# Shaping a nanobody against ribosomal protein uL29

Picture an arginine on the side of a helix: a long, greasy stalk ending in a positive charge, able to offer a partner packing, hydrogen bonds or a salt bridge. This one belongs to our target, large ribosomal subunit protein uL29 from the Asgard group.

Here is the target: MATLKMREIRYMTAVQRKNQLKRLHKDLAHLRAGISTGGSLEKPSQVKQVKKTIARILTVMKENGELESNNT

And here is our starting nanobody: QVQLQESGGGLVAAGGSLRLSCAASGNTFGIDTMGWYRQAPGKERELVASINVAGRTTYADSVKGRFTISRDNAKNTVYLAMASLKPEDTAVYYCAASEGPPLFQPATRPKEFDYWGQGTQVTVSS

The two are predicted to dock like this:
């Protein structure tokens, strides 16, 4: 199971990135609570993989102006 | 509630080509994987190909090199381009969609798919 590449994240639409981000935050919360999800937790490293994927999605969303503006 | 609408099935001579389409409508908010299954008479439904929102694909060995799955994420539509068709490709082809787990690999097992189309018949004559 491989972490998503930046090109694959850019392939999504803005709506899809937002939806996947919401899902990944939910998955992370379930992993932290120790609750098994519908997607089996066979590897201890899934927390790191989910966190890394969230970070990459946020990076692409920032590049595309899809996050709410925090004008400085 | 998601509806899947298939089109493009029909009768084709062996060696011919056909292109299936499946559009998802309704509350498509959580859809990740879309794919195609087929079921020949007396057989279990089997995966043909699947593709997720990241563009990652899986193909059955029996169709590799002949079939191509693609999708238009903006339209929530998946396509199956079928070339070099054989009589053994004759089956009902079902579109399926999953709201499944994280998008690291596309869904491939029938029970992982939450939504199914009604199916479209593909018949390849010899």

All structures and binding effects here are computed, not measured, and may be mistaken. Numbering runs sequentially along each chain, without an antibody scheme. Edited positions are always the binder's, and the residues they touch are the target's. We compare each variant with the reference, the best design so far.

## Variant 1

We begin in CDR3, with L to G at position 103 and F to Y at 104. The starting design has no reliable pose, so we cannot say what either residue touches.

In silico, affinity declines, and we keep the start. The variant has no reliable pose either, leaving no contacts to explain the drop.

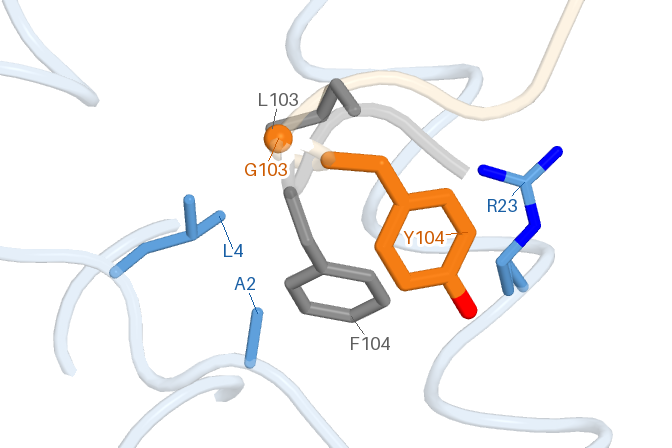
L to G at 103 and F to Y at 104 near target A2, L4 and R23, with the old binder laid onto the new pose (old side chains gray, new orange, target blue). Dashes in these pictures mark polar contacts in a single prediction; a bond that most other predictions lack is treated as absent in the text.

## Variant 2

Next come G to L at position 55, in CDR2, and L to Y at 103, again with no dependable contacts beforehand.

The predicted association is favored, and this becomes the reference. A credible pose appears: L55 rests on target Y11, and Y103 lies against target M1, D27 and V50. Larger side chains plausibly give both loops a foothold, though we cannot divide the credit.

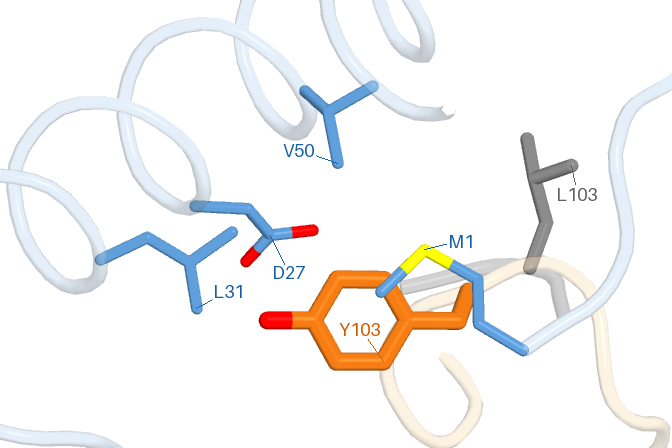
L to Y at 103 among target M1, D27, L31 and V50, with the old binder laid onto the new pose.

## Variant 3

Now take F to D at position 29, in CDR1, and T to A at 58, in CDR2. F29 touches target V15 and N19, hydrogen-bonding to N19 through its backbone; T58 has no lasting contact.

The target is expected to find this a roughly unchanged partner, so the reference stays. D29 keeps only the V15 contact, A58 remains uninvolved, and binder D32 loses its salt bridge to target R23. Apparently the ring at 29 is dispensable.

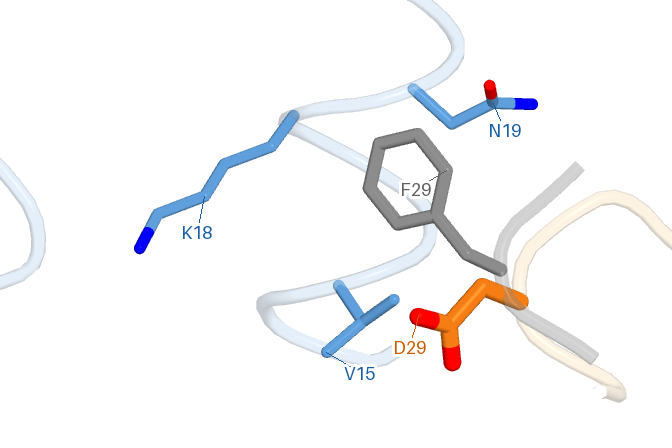
F to D at 29 beside target V15, K18 and N19.

## Variant 4

We make G to L at position 30 and E to V at 99. G30 grazes target N19, while the backbone of E99, in CDR3, hydrogen-bonds to target R23.

So, variant versus reference: the variant is predicted to bind tighter, and we carry both edits forward. Yet L30 only brushes N19, and V99 only brushes R23. The gains lie elsewhere: binder R56 reaches target L4 and bonds to the A2 backbone, while binder F104 trades target L24 for T3. Perhaps the loops settle better against the target's N-terminus.

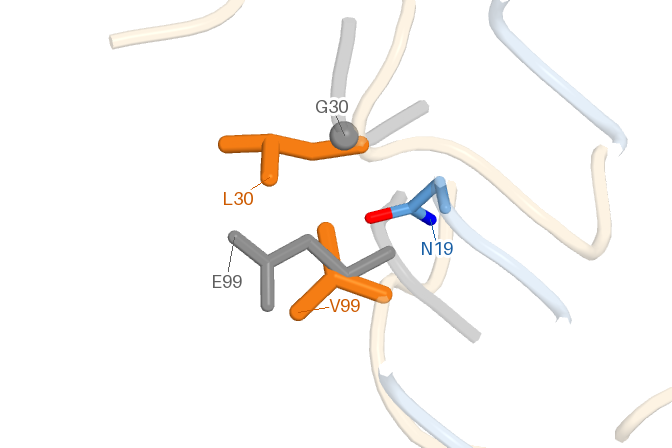
E to V at 99 and G to L at 30, with target N19.

## Variant 5

Here we have F to D at position 29, V to I at 53 and L to R at 55. F29 holds target V15 and N19, V53 nestles against M12, Q16 and Q20, and L55 covers Y11.

With these edits made, the modelled binder grips more loosely, and the reference stands. The edited positions keep their partners, and binder L30 and F104 gain contacts. However, binder R56 lets go of target A2 and L4, and binder D32 loses its hydrogen bond to Q20. The bulkier, more positive CDR2 may sit less well.

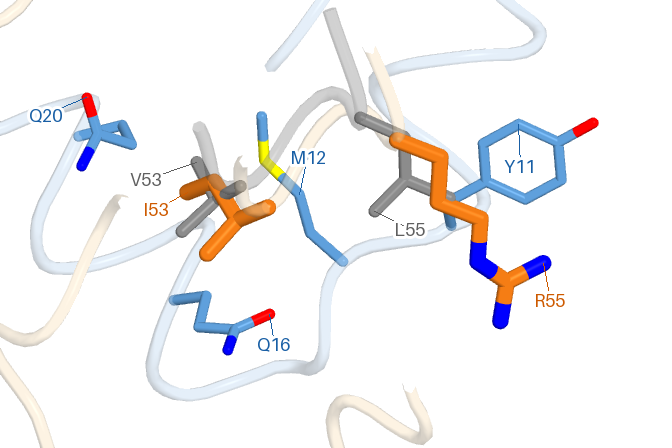
V to I at 53 and L to R at 55 against target Y11, M12, Q16 and Q20.

## Variant 6

Consider F to D at position 29, L to S at 30 and L to G at 55. The old residues meet target V15 and N19, graze N19, and cover Y11, respectively.

This yields a binder predicted to grip far less firmly, with no trustworthy pose, and we set it aside. Since D29 was tolerated earlier, suspicion falls on the lost leucines, especially the one against Y11.

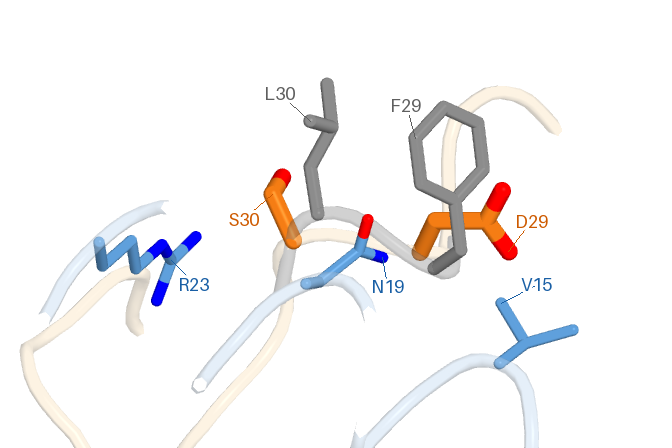
F to D at 29 and L to S at 30 near target V15, N19 and R23.

## Variant 7

Within CDR1, we make F to D at position 29, L to G at 30 and D to L at 32. F29 and L30 border target N19; D32 hydrogen-bonds to Q20 and forms a salt bridge with R23.

Computed affinity falls far below the reference, which stays. No dependable pose remains. Leucine cannot replace aspartate's polar bonds, and glycine may loosen the loop.

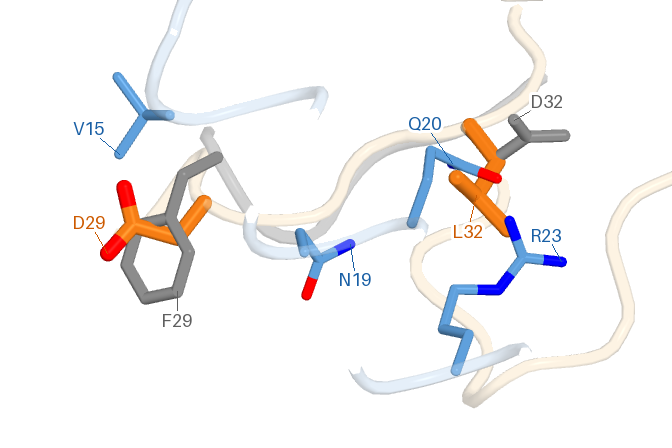
F to D at 29 and D to L at 32, laid onto the earlier pose near target V15, N19, Q20 and R23.

## Variant 8

Now come F to Q at position 29, V to Y at 53 and R to L at 56. F29 contacts target V15 and N19, and V53 contacts M12, Q16 and Q20. R56 bonds to the A2 and T3 backbone, lies along L4 and pairs with E8.

Association is strongly disfavored in the model, so nothing carries forward. The pose becomes uncertain. Tyrosine may crowd valine's niche, and leucine has neither arginine's charge nor its hydrogen-bond donors.

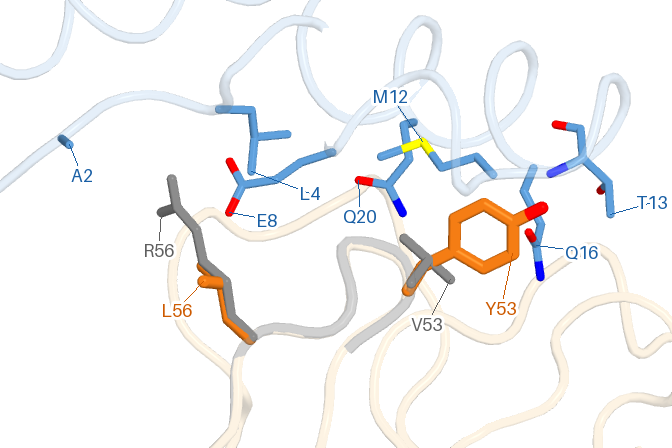
V to Y at 53 and R to L at 56, laid onto the earlier pose near target A2, L4, E8, M12 and Q16.

## Variant 9

Take L to T at position 30, A to V at 54 and R to S at 56. L30 brushes target N19, A54 skims L4, E8, Y11 and M12, and R56 ties the N-terminal backbone to E8.

The target is predicted to find this a much looser partner, and we keep the reference. No convincing pose emerges. Serine is probably too short to span arginine's partners, and valine may overfill position 54.

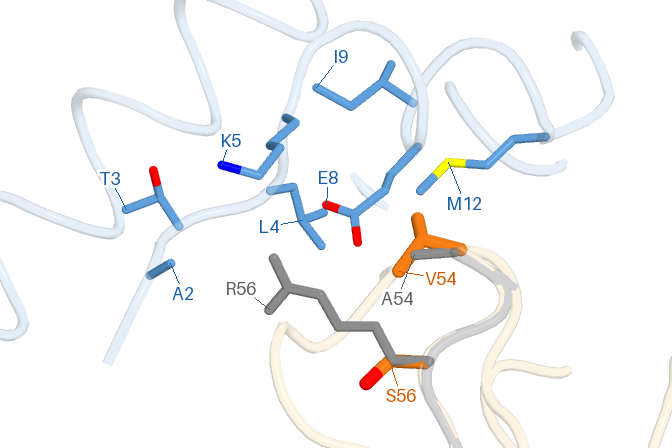
R to S at 56 and A to V at 54, laid onto the earlier pose near target A2, T3, L4 and E8.

## Variant 10

We pair A to S at position 54 with F to P at 104. A54 lightly touches the patch around target L4 and M12, while F104 presses against target T3, L4, Q49 and T53.

Against the reference, this variant is predicted to bind far more weakly, and we drop it. Its placement is unreliable. Proline removes a broad ring and constrains the backbone, a likely cost, though serine may contribute.

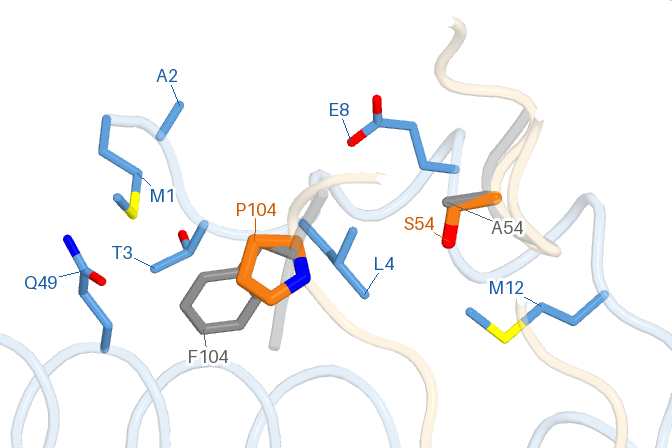
F to P at 104 and A to S at 54, laid onto the earlier pose near target T3, L4, M12 and Q49.

## Variant 11

Next are F to D at position 29, G to S at 100 and P to A at 102. F29 meets target V15 and N19; G100 and P102 just reach R23.

Once these are made, the binder is expected to grip far more tightly, making it our new reference. D29 preserves the old contacts, S100 still skims R23, and A102 has no persistent partner. Binder L30 now leans on N19 and R23 and bonds to R23 through its backbone, while binder D32 loses its salt bridge and P101 its backbone bond to that arginine. Altered CDR3 flexibility may help the loops resettle around R23, but the contacts hardly explain so large a gain.

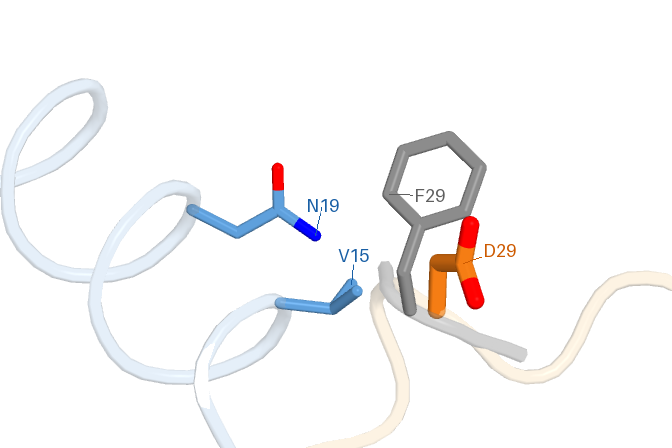
F to D at 29 beside target V15 and N19.

## Variant 12

We try L to R at position 30, Y to L at 103 and F to Y at 104. L30 holds target N19 and R23. Y103 contacts Q20, R23, L24, D27 and L41, hydrogen-bonding to D27 and the R23 and L24 backbone. F104 covers target M1, T3, L4, L41, Q49 and T53.

The resulting binder grips much less firmly in the prediction, and the reference holds. R30 merely grazes N19, L103 touches only L4 and Q20, and Y104 shifts to M1, A2 and L4. Binder V53 and R56 lose contacts too. Tyrosine's hydrogen bonds at 103 are gone, and R30 may be repelled by target R23.

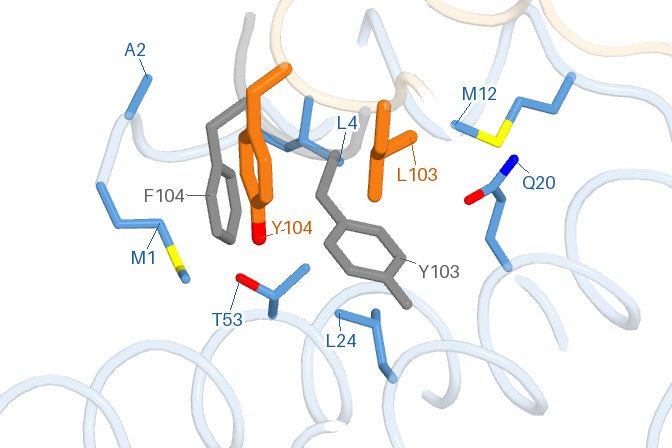
Y to L at 103 and F to Y at 104 near target M1, A2, L4, Q20 and L24.

## Variant 13

Now we make D to T at position 29 and Y to V at 103. D29 touches target V15 and N19, and Y103 bonds around R23, L24 and D27.

In silico, affinity declines, so we keep the reference. T29 retains only the backbone bond to N19. V103 touches L4, R23 and L24 without hydrogen bonds, and binder L30 loses its hold, although binder P101 and F104 gain contacts. Valine probably lacks the reach and polar tip this site suits.

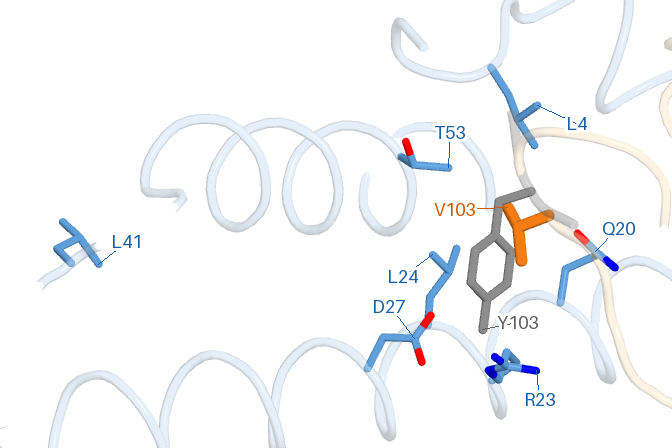
Y to V at 103 among target L4, Q20, R23, L24 and D27.

## Variant 14

Consider L to I at position 30, V to K at 99 and Y to F at 103. L30 and V99 both bond to target R23 through their backbones, and Y103 reaches across to D27.

The computed association is heavily disfavored, the pose is unresolved, and the reference stays. Phenylalanine lacks the bonding hydroxyl, but lysine also brings positive charge near R23, so we cannot single out a cause.

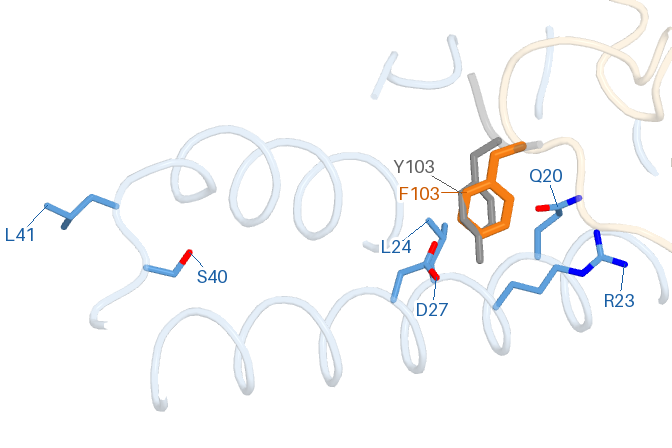
Y to F at 103 near target Q20, R23, L24, D27 and L41.

## Variant 15

We combine D to F at position 29 with R to N at 56. D29 sits by target V15 and N19; R56 engages A2, T3, L4 and E8.

The target should, by prediction, find this a far looser partner, so we discard it. There is no credible pose. Earlier references accommodated F29, which points toward asparagine, shorter than arginine and unable to form the E8 salt bridge.

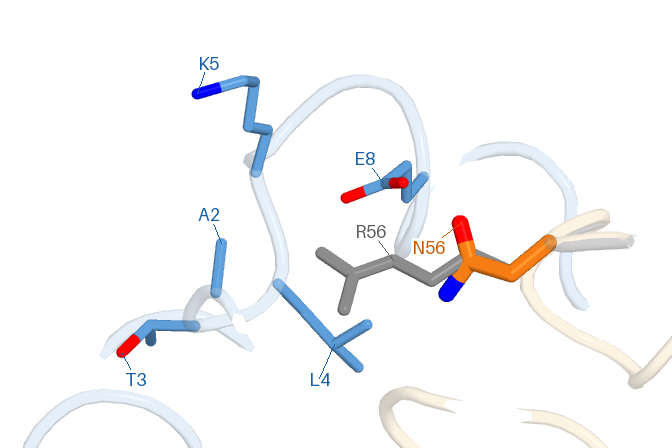
R to N at 56, laid onto the earlier pose near target A2, T3, L4 and E8.

## Variant 16

Here are D to M at position 29, V to Y at 53 and Q to I at 105. D29 meets target V15 and N19, V53 fits against M12, Q16 and Q20, and Q105 brushes M1.

Versus the reference, modelled binding is far weaker, and we keep none of these edits. The pose is again uncertain. Both variants with tyrosine at 53 fare poorly, suggesting limited room, though neither isolates it.

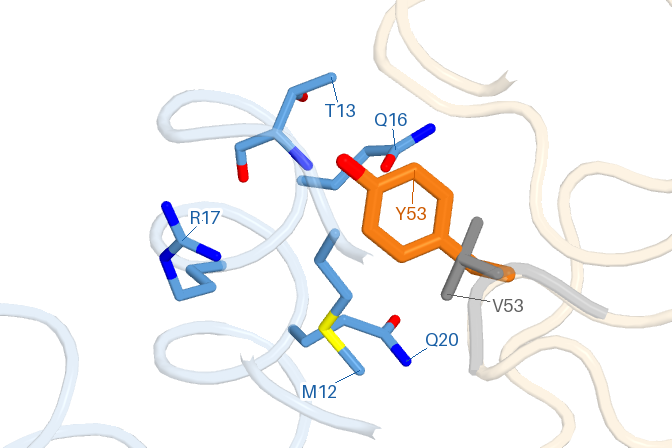
V to Y at 53, laid onto the earlier pose near target M12, Q16 and Q20.

## Variant 17

Take D to A at position 29, R to G at 56 and P to I at 101. D29 borders target V15 and N19, R56 links the N-terminus with E8, and P101 rests on R23.

With these edits, the predicted grip is much looser, and the reference stands. No reliable pose survives. Glycine strips away the side chain that pairs with E8, and losing proline may reshape CDR3.

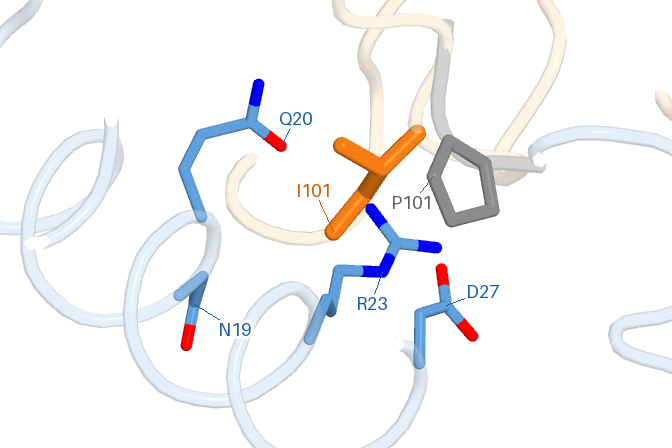
P to I at 101, laid onto the earlier pose near target N19, Q20, R23 and D27.

## What the target wants

The best design is variant 11, which also carries the edits of variants 2 and 4. It has a confident modelled interface and is predicted to bind far better than the start.

Its sequence is: QVQLQESGGGLVAAGGSLRLSCAASGNTDLIDTMGWYRQAPGKERELVASINVALRTTYADSVKGRFTISRDNAKNTVYLAMASLKPEDTAVYYCAASVSPAYFQPATRPKEFDYWGQGTQVTVSS

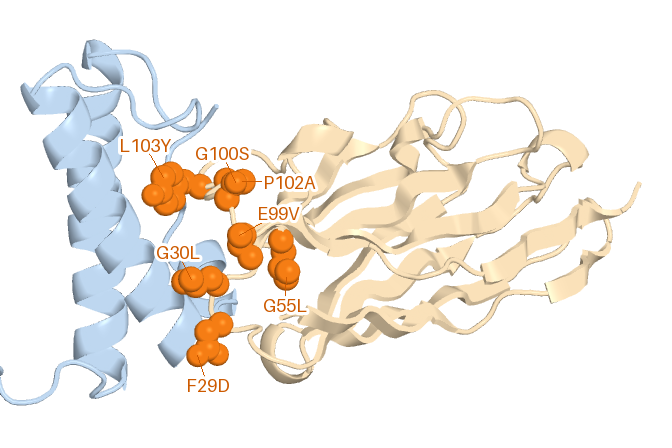
The final complex, with the target pale blue, the binder pale orange and side chains that differ from the start as orange spheres.

Edits always came in groups, so each preference is an inference. In CDR3, the predictions favor tyrosine at 103, with a ring for packing and a hydroxyl for bonding around target R23, L24 and D27. Beside it, they favor phenylalanine at 104, spanning the target's N-terminus, Q49 and T53.

In CDR2, they favor arginine at 56, long and positive enough to join target E8 to the A2 and T3 backbone. They also favor compact valine and alanine at 53 and 54, and leucine at 55 against target Y11. Framework N73, never edited, hydrogen-bonds to target Q16 and the Y11 backbone.

Around target R23, they favor uncharged neighbors: L30, V99 and P101, supplying packing or backbone bonds, with S100 and A102 in the loop. Position 29 accommodates aspartate or phenylalanine, its bond to target N19 coming from the backbone.

The predictions argue against replacing R56, shrinking the aromatics at 103 and 104, putting a large ring at 53, or bringing positive charge up to the target's R23.